Engineer: The target is lanosterol 14-alpha demethylase, an enzyme of sterol synthesis, and the binder is a nanobody. Residues are numbered sequentially along each chain shown.

Target sequence: MLFGLLLAGQHTSSTTSAWMGFFLARDKTLQEKCYLEQKTVCGEHLPPLTYDQLKDLNLLDRCIKETLRLRPPIMTMMRMAKTPQTVAGYTIPPGHQVCVSPTVNQRLKDSWVERLDFNPDRYLQDNPASGEKFAYVPFGAGRHRCIGENFAYVQIKTIWSTMLRLYEFDLIDGYFPTVNYTTMIHTPENPVIRYKRRSK

Starting nanobody: EVQLVESGGGLVQAGGSLGLSCSASGLTFSTYVMGWYRQAPGKQREFVARISPDGDTDYADTVKGRFTISRDNAKNTVYLQMNSLKPEDTAVYYCSSFRVNEPDYWGQGTLVTVSS

Predicted complex (target, then binder):
């Protein structure tokens, strides 16, 4: 259990941070808003953020949530039916395996408006997915959810608050990576990005 | 420590008006979505209004046109102006500040009673 928690948290934070970098590099207006949020929270001269101030980076949090919607770290969840289950008029016998994909649930057109767009403002509302209970499951659902979630959010916020105050990021000739599907971790292929130091 | 403190509740006649305020401390108020919720006796807490950091507002259908949410970032305060009050508006009104992946912050509530 402990090794699994530590490894999952580290890989999730690294992968999600990489995807978030590409989403922010693609949307320069949003990137700038995330940078300016830090000045609102800690002051114009950008002193180091305290842990309490890190909690106040609400736009950055919404960007992380949206990154996880479009690029969940786990692509397929498999469970075995323990009792007969009825779905859409079909009965699944006990002992059969059931697969769900967070990537599918988090992009369903019946649940999500503009489902393929990176739009962190969707989380300014109570029910961004028309109230669907399992529309957002990047870390799973039930009693196994959330084991690495809080740790990943803190790590990603620490990384990206630091990176955004130091650098501006751009896509190289519009290059946005494809997904590497060869492992359980949803990683970007050939992740190259342009950066330059921010002028003060 | 984050604190949200509601004030302005009381007894008012049907058709009257009442203004609520919520003072926030221990957070960077201007980066939060702020909201008002209410809970009548024996009922579930229900959404009333919310206001984004940029000032965009949203209202429950039951209060639209009668209630107005506003904020003053310099005073770390969110307001709810309630007009044309009905007995159905009787409830404890709670101030909230939204958090994406943690429980929202909540105030202790202020009672509004609308008499016939």
């Amino acid at each position: 259990m402990l090794f699994g928690l530590l490894l999952a948290g580290q890989h999730t934070s690294s992968t999600t941070s990489a995807w978030m970098g590409f989403f922010l590099a693609r949307d320069k207006t949003l990137q700038e808003k995330c940078y300016l949020e830090q000045k609102t929270v800690c002051g114009e001269h950008l002193p180091p953020l305290t842990y309490d101030q890190l909690k106040d980076l609400n736009l950055l949090d919404r960007c992380i949530k949206e990154t996880l919607r479009l690029r969940p770290p786990i692509m397929t969840m498999m469970r075995m039916a323990k009792t007969p289950q009825t779905v859409a008029g079909y009965t699944i016998p006990p002992g059969h395996q059931v697969c769900v994909s967070p990537t599918v649930n988090q992009r369903l057109k019946d649940s999500w408006v503009e489902r393929l767009d990176f739009n962190p403002d969707r989380y300014l509302q109570d029910n961004p997915a028309s109230g669907e209970k399992f529309a957002y499951v990047p870390f799973g659902a039930g009693r196994h959810r959330c084991i690495g979630e809080n740790f990943a959010y803190v790590q990603i916020k620490t990384i990206w608050s630091t990176m955004l105050r130091l650098y501006e990021f751009d896509l190289i000739d519009g290059y946005f990576p494809t997904v590497n599907y060869t492992t359980m971790i949803h990683t970007p292929e050939n992740p190259v990005i342009r950066y330059k130091r921010r002028s003060k | 420590e984050v604190q949200l403190v509601e004030s302005g509740g009381g007894l008012v006649q049907a058709g009257g008006s009442l203004g609520l305020s919520c003072s926030a401390s221990g957070l960077t108020f201007s980066t939060y979505v702020m909201g008002w919720y209410r809970q009548a006796p024996g009922k579930q807490r229900e959404f009333v209004a919310r206001i984004s950091p940029d000032g965009d507002t949203d209202y429950a259908d039951t209060v639209k046109g009668r209630f107005t949410i506003s904020r003053d970032n310099a005073k770390n305060t969110v307001y709810l102006q309630m007009n044309s009050l009905k007995p159905e508006d009787t409830a404890v009104y709670y101030c909230s500040s939204f958090r994406v992946n943690e429980p929202d912050y909540w105030g202790q509530g202020t009672l509004v009673t609308v008499s016939s």

How does the starting design sit?

Analyst: A structure prediction model supplies both the structures and the outcomes here; no experiment has tested them. In the modelled pose, CDR1 lies over target residues Thr40, Val41, Asp56 and Asn58. The binder's Thr28, Thr31 and Tyr32 hydrogen-bond there, while its Val33 rests on target Leu124. In CDR2, Arg50 forms a salt bridge with target Asp126, and Ser52 leans on Leu124. In CDR3, Val100 nestles against target Asp61, Arg62 and Lys65, and Asn101 sits against target Tyr153.

Engineer: Start in CDR1, with serine 30 to threonine. The serine only grazes target Thr40. What does an extra methyl group do?

Analyst: The variant is predicted to bind worse, so the starting design stays the best design so far. Thr30 still just grazes Thr40, and the binder's Phe47 gains contact with target Asp126. These contacts don't explain the drop.

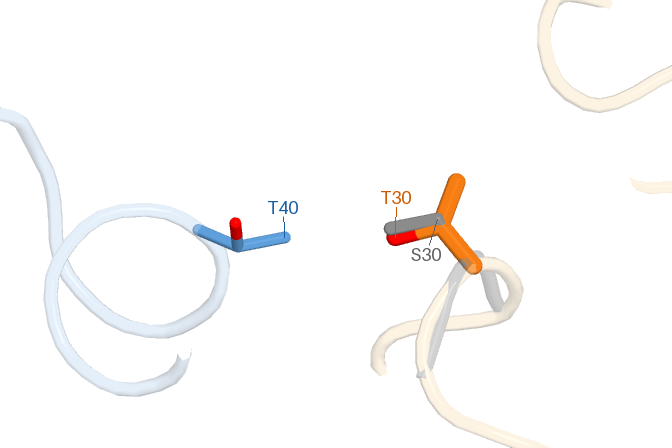
Serine 30 to threonine beside target Thr40, with the old side chain gray, the new one orange and the target blue. In every panel, a dashed line is a polar contact in that particular model; some don't hold up in repeat predictions, and the text doesn't count them.

Engineer: Next, a double swap: arginine 50 to lysine in CDR2 and asparagine 101 to threonine in CDR3. Arg50 bonds to the backbone of target Leu124, touches Gln125 and pairs with Asp126; Asn101 lies against Tyr153.

Analyst: Predicted affinity falls, and neither swap is kept. Lys50 keeps the Leu124 hydrogen bond and the Gln125 contact but loses the salt bridge with Asp126. Thr101 still meets Tyr153. The missing charge pairing may contribute, though the pair of swaps can't be separated.

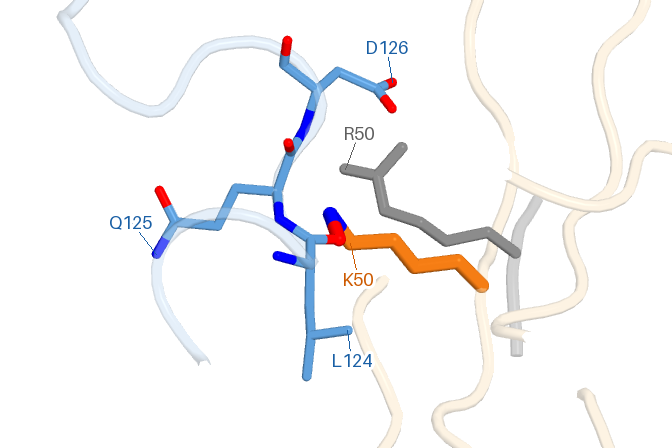
Arginine 50 to lysine, near target Leu124, Gln125 and Asp126.

Engineer: Staying in CDR2, what about proline 53 to asparagine? The proline has only a light contact with target Leu124.

Analyst: This variant is expected to be a much weaker binder, and the starting design remains the best so far. The model can't place Asn53 reliably, so there are no new contacts to read. One possibility is that the loop misses proline's rigidity.

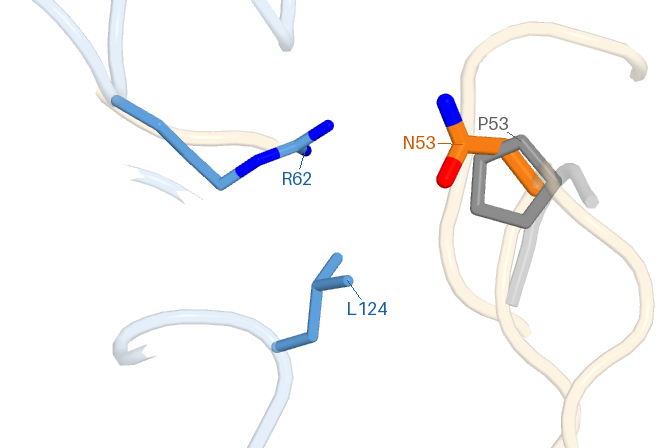
Proline 53 to asparagine, laid onto the earlier design's pose, near target Arg62 and Leu124.

Engineer: Now CDR3: phenylalanine 98 to methionine. Phe98 does little more than brush target Asn58.

Analyst: The variant is predicted to bind better and becomes the best design so far. Met98 settles against target Leu124 and Gln125, and the backbone of the binder's Val100 gains a hydrogen bond to Lys65. Arg50 gives up its packing against Asp126. Methionine's flexible, nonpolar side chain probably suits Leu124.

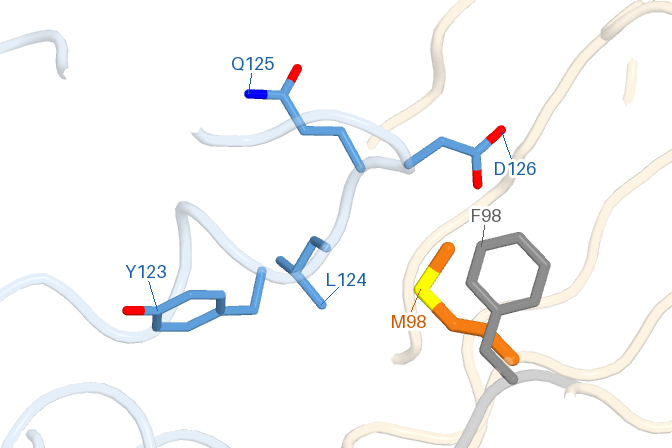
Phenylalanine 98 to methionine, near target Tyr123, Leu124, Gln125 and Asp126.

Engineer: With Met98 in place, try leucine 27 to aspartate in CDR1. The leucine merely skims target Asp56.

Analyst: Predicted affinity falls sharply, so Leu27 stays. Asp27 has no dependable position in the model. A likely reason is charge: the swap puts a negative side chain near the target's own negative Asp56.

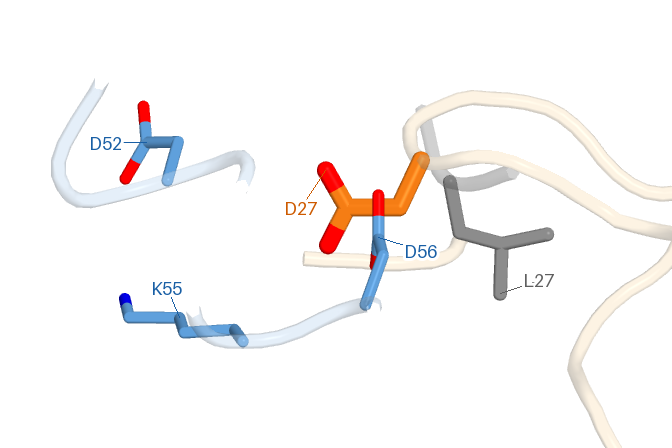
Leucine 27 to aspartate, laid onto the earlier design's pose, near target Asp52, Lys55 and Asp56.

Engineer: Then a gentler change there, leucine 27 to methionine, together with asparagine 101 to tyrosine. In the current best, Asn101 touches and hydrogen-bonds to target Tyr153.

Analyst: This pair is expected to make a stronger binder, and both swaps carry forward. Met27 still only skims Asp56. Tyr101 reaches more of the target, lying against Asp61, Asn150, Tyr153 and Lys157 and hydrogen-bonding to Lys157. The larger aromatic side chain plausibly helps, but the two swaps aren't tested apart.

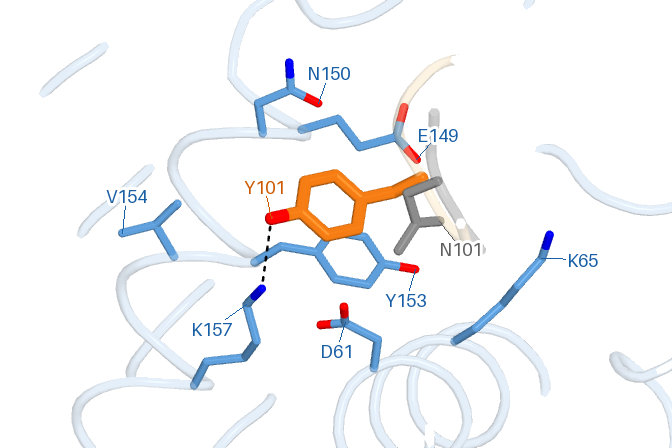
Asparagine 101 to tyrosine, near target Asp61, Lys65, Glu149, Asn150, Tyr153, Val154 and Lys157.

Engineer: Back to CDR1, with threonine 28 to alanine. Thr28 touches target Thr40, Val41 and Asp56, and bonds to Asp56 through both backbone and side chain.

Analyst: The variant is predicted to bind worse, so Thr28 is retained. Ala28 keeps the backbone hydrogen bond and the contacts with Val41 and Asp56, but loses Thr40 and the side-chain bond. Alanine has no hydroxyl to replace it, which probably accounts for some of the loss.

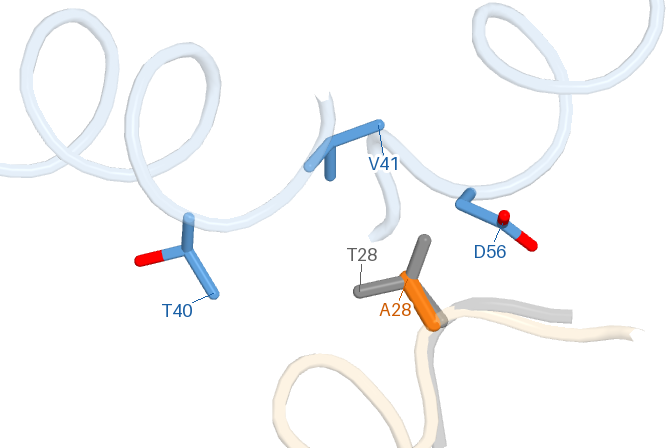
Threonine 28 to alanine, near target Thr40, Val41 and Asp56.

Engineer: If a polar side chain matters there, does threonine 28 to asparagine do the job?

Analyst: No; it is predicted to bind much worse, and the best design so far is unchanged. Asn28 can't be positioned with confidence. Since asparagine can also hydrogen-bond, polarity alone seems not to be enough; its larger size may be a problem.

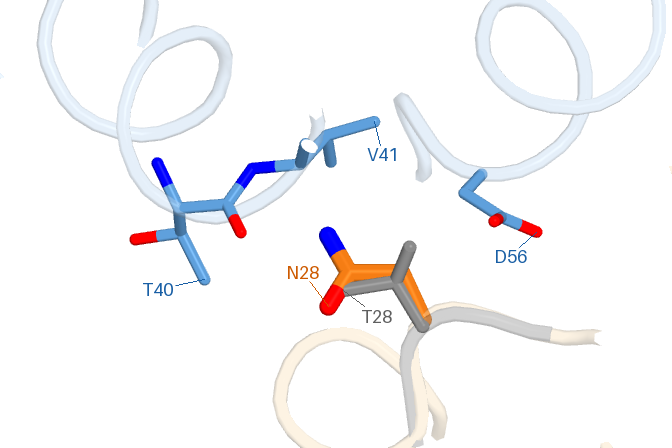
Threonine 28 to asparagine, laid onto the earlier design's pose, near target Thr40, Val41 and Asp56.

Engineer: Next, tyrosine 32 to isoleucine with tyrosine 105 to asparagine. Tyr32 hydrogen-bonds to Asp56 and the backbone of Lys55 on the target and rests on Asp56 and Asn58; Tyr105 lightly meets Lys55.

Analyst: A large fall in predicted affinity follows, and both tyrosines stay. Ile32 only grazes Asp56 and Asn58, and Asn105 has no steady contact. Elsewhere, Met98 loses Leu124 and Tyr101 its bond to Lys157. The binder's Arg99 gains a salt bridge with Asp56, Arg50 regains packing on Asp126, and Ser52 touches Leu124. Isoleucine can't make tyrosine's hydrogen bonds, a likely factor, though the swaps come together.

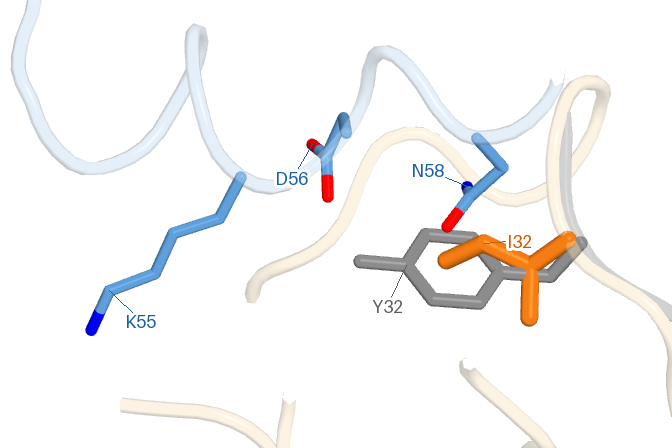
Tyrosine 32 to isoleucine, near target Lys55, Asp56 and Asn58.

Engineer: In CDR3, valine 100 to leucine adds a little bulk. Val100 sits among target Asp61, Arg62 and Lys65.

Analyst: This one is expected to be a much weaker binder; Val100 remains. Leu100 keeps Asp61 and Lys65 but loses Arg62, while Tyr101 loses Asn150 and its bond to Lys157. New contacts don't rescue the prediction: Arg50 engages Leu124, including its backbone, and the binder's Asp54 pairs with target Lys33. The site may simply be too snug for leucine.

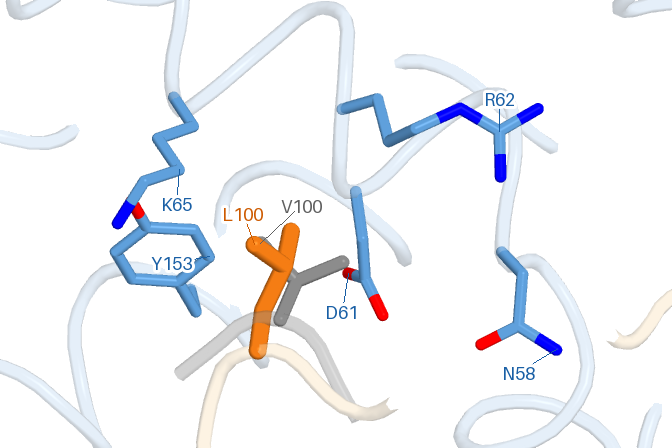
Valine 100 to leucine, near target Asn58, Asp61, Arg62, Lys65 and Tyr153.

Engineer: What about glutamate 102 to phenylalanine, further along CDR3? The glutamate barely reaches target Asn150.

Analyst: Predicted affinity drops by a large margin, leaving the best design so far as it is. Phe102 has no trustworthy placement, so the contacts offer no explanation. The swap does trade a charged side chain for a bulky nonpolar one.

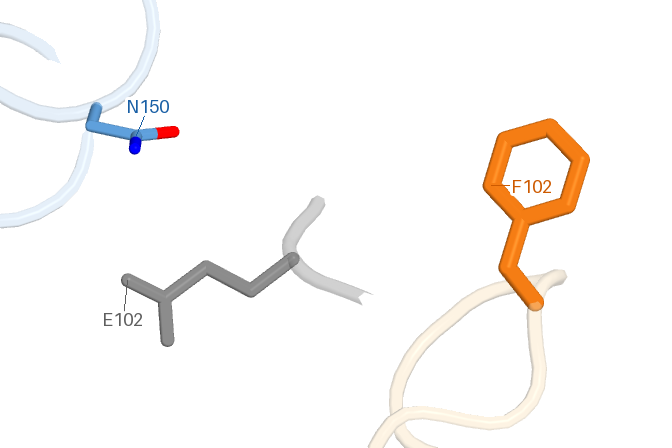
Glutamate 102 to phenylalanine, laid onto the earlier design's pose, near target Asn150.

Engineer: Two aromatics in CDR1, then: threonine 28 to phenylalanine and tyrosine 32 to tryptophan. The old pair holds Asp56 by hydrogen bonds, with Thr28 also on Thr40 and Val41, and Tyr32 on Lys55 and Asn58.

Analyst: The double variant is predicted to bind far worse, and neither swap is adopted. Neither new side chain is placed reliably. Extra bulk is a reasonable suspect, but the result can't be assigned to one position.

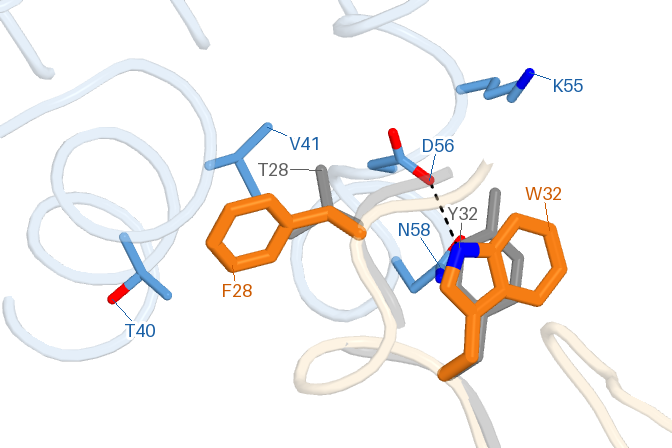
Threonine 28 to phenylalanine and tyrosine 32 to tryptophan, near target Thr40, Val41, Lys55, Asp56 and Asn58.

Engineer: Another pair: serine 30 to glutamine and valine 100 to isoleucine. Ser30 just touches Thr40, and Val100 has its contacts with Asp61, Arg62 and Lys65.

Analyst: Much weaker binding is predicted, so both original residues stay. Gln30 makes the same faint contact with Thr40. Ile100 keeps Asp61 and Lys65 but misses Arg62, as leucine does. Arg50 gains a bond to the backbone of Leu124 and packing on Asp126. Again the added size at 100 may hurt, but glutamine 30 could share the blame.

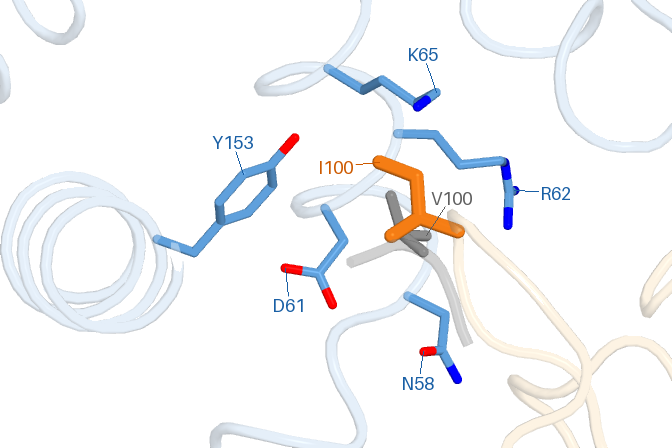
Valine 100 to isoleucine, near target Asn58, Asp61, Arg62, Lys65 and Tyr153.

Engineer: Return to position 28, with threonine to histidine. Could a ring that can hydrogen-bond replace the threonine's hold on Asp56?

Analyst: The model predicts a much weaker binder, and Thr28 holds its place. His28 has no reliable pose, so its contacts can't be judged. As with asparagine, the larger side chain may not fit.

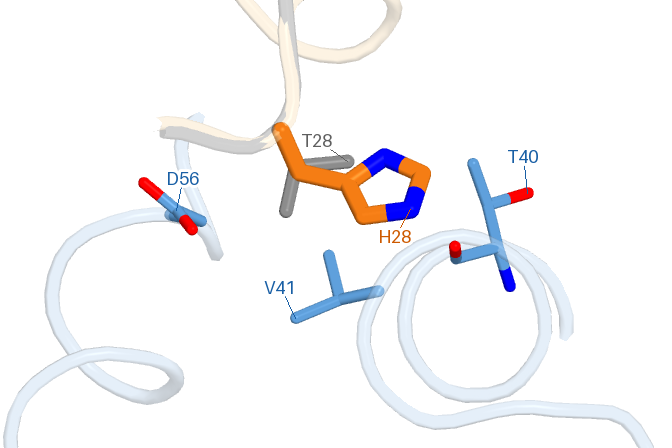
Threonine 28 to histidine, near target Thr40, Val41 and Asp56.

Engineer: And threonine 28 to histidine combined with valine 100 to aspartate, which puts a charge between Asp61 on one side and Arg62 and Lys65 on the other?

Analyst: Predicted affinity is again far lower, and nothing carries over. Neither new residue is placed dependably. Histidine 28 alone already gives a large loss, so this variant says little about aspartate 100.

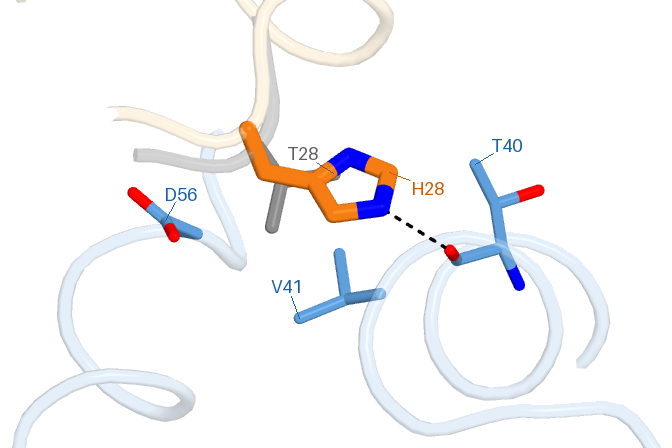
Threonine 28 to histidine, in the variant that also carries valine 100 to aspartate, near target Thr40, Val41 and Asp56.

Engineer: Now probe Tyr101 by itself: tyrosine 101 to phenylalanine. The tyrosine touches Asp61, Asn150, Tyr153 and Lys157 and bonds to Lys157.

Analyst: It is predicted to bind worse, so the tyrosine stays. Phe101 keeps Asp61 and Tyr153 and picks up target Ile64 and Lys65, but loses Asn150 and Lys157. The only group removed is the hydroxyl, so its bond to Lys157 probably matters.

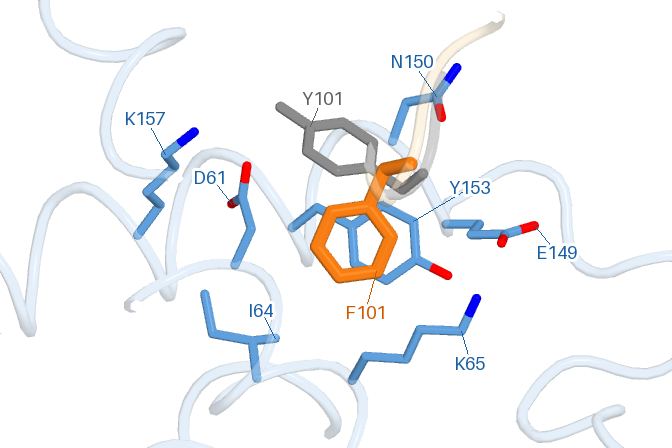
Tyrosine 101 to phenylalanine, near target Asp61, Ile64, Lys65, Glu149, Asn150, Tyr153 and Lys157.

Engineer: Does a long polar side chain work instead, tyrosine 101 to arginine?

Analyst: That variant is expected to bind much more weakly; Tyr101 is kept. Arg101 hydrogen-bonds to Asn150 and still lies on Tyr153, but loses Asp61 and Lys157, and Val100 loses Arg62. A positive charge close to the target's Lys157 is a likely handicap.

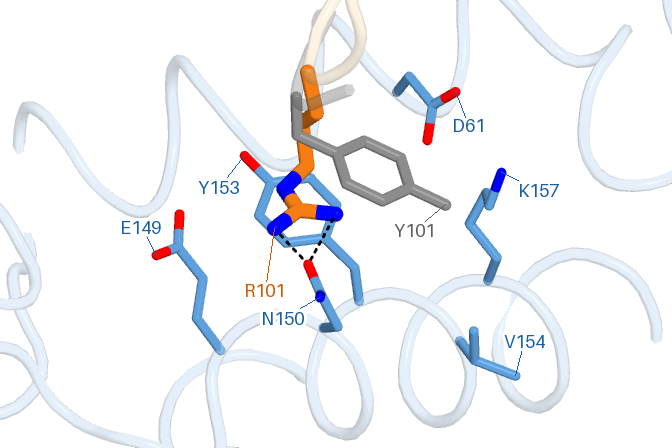
Tyrosine 101 to arginine, near target Asp61, Glu149, Asn150, Tyr153, Val154 and Lys157.

Engineer: One more pair: methionine 98 to leucine and tyrosine 101 to asparagine. Met98 rests on Leu124, and Tyr101 has the contacts just described.

Analyst: The prediction is much worse, and the best design so far stands. The whole pose shifts. Leu98 only grazes Asn58, while Asn101 moves to Tyr123 and the backbone of Gln125. Arg50 and Ser52 gain contacts with Asp126 and Leu124, but Val33 loses Leu124, Tyr37 its bond to Asp126, and Val100 Arg62. The binder's Asp58 also ends up near Asp126, an unfavorable pairing of like charges. The two swaps can't be untangled.

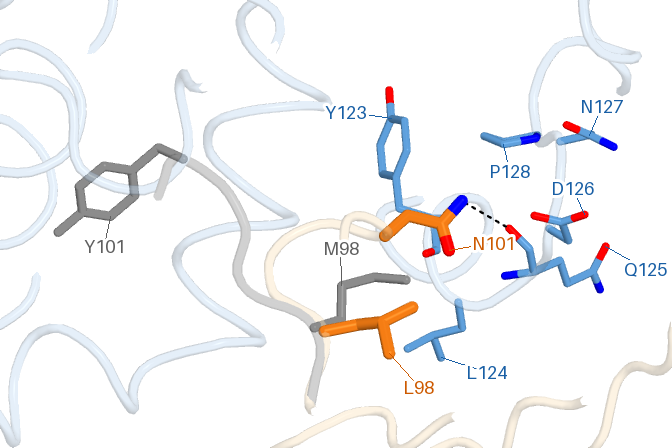
Methionine 98 to leucine and tyrosine 101 to asparagine, with the old binder laid onto the new pose, near target Tyr123, Leu124, Gln125, Asp126, Asn127 and Pro128.

Engineer: So which design finishes best?

Analyst: The one carrying leucine 27 to methionine, phenylalanine 98 to methionine and asparagine 101 to tyrosine. It is predicted to bind far better than the starting design, with a confidently modelled interface.

Final nanobody: EVQLVESGGGLVQAGGSLGLSCSASGMTFSTYVMGWYRQAPGKQREFVARISPDGDTDYADTVKGRFTISRDNAKNTVYLQMNSLKPEDTAVYYCSSMRVYEPDYWGQGTLVTVSS

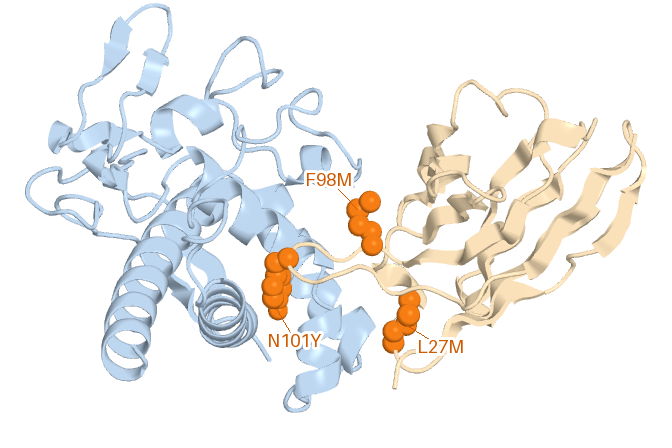
The whole final complex, target pale blue and binder pale orange, with the side chains that differ from the start as orange spheres.

Engineer: What does this target want from a binder?

Analyst: The predictions favor a small, hydroxyl-bearing threonine at 28, facing Asp56: alanine costs some predicted affinity, and asparagine or histidine much more. Nearby, Tyr32 supplies hydrogen bonds and an aromatic face, though it is only tested alongside other swaps. Position 27 accepts methionine in a winning pair, while aspartate does badly near Asp56.

Against Leu124, a flexible nonpolar methionine at 98 is favored over phenylalanine. Arg50 suits the negative Asp126, with the caveat that lysine is tried only in a pair. Position 100 favors compact valine; leucine is much worse alone, and isoleucine does no better in a pair. At 101, tyrosine offers both an aromatic ring and a hydroxyl for Lys157; phenylalanine loses some predicted affinity and arginine a lot.

Avoid bulk at 28 and 100, negative charge at 27 and positive charge at 101. Be cautious, too, with residues that hardly touch the target: swaps at Ser30, Pro53 and Glu102 all lower the prediction, for reasons the contacts don't show.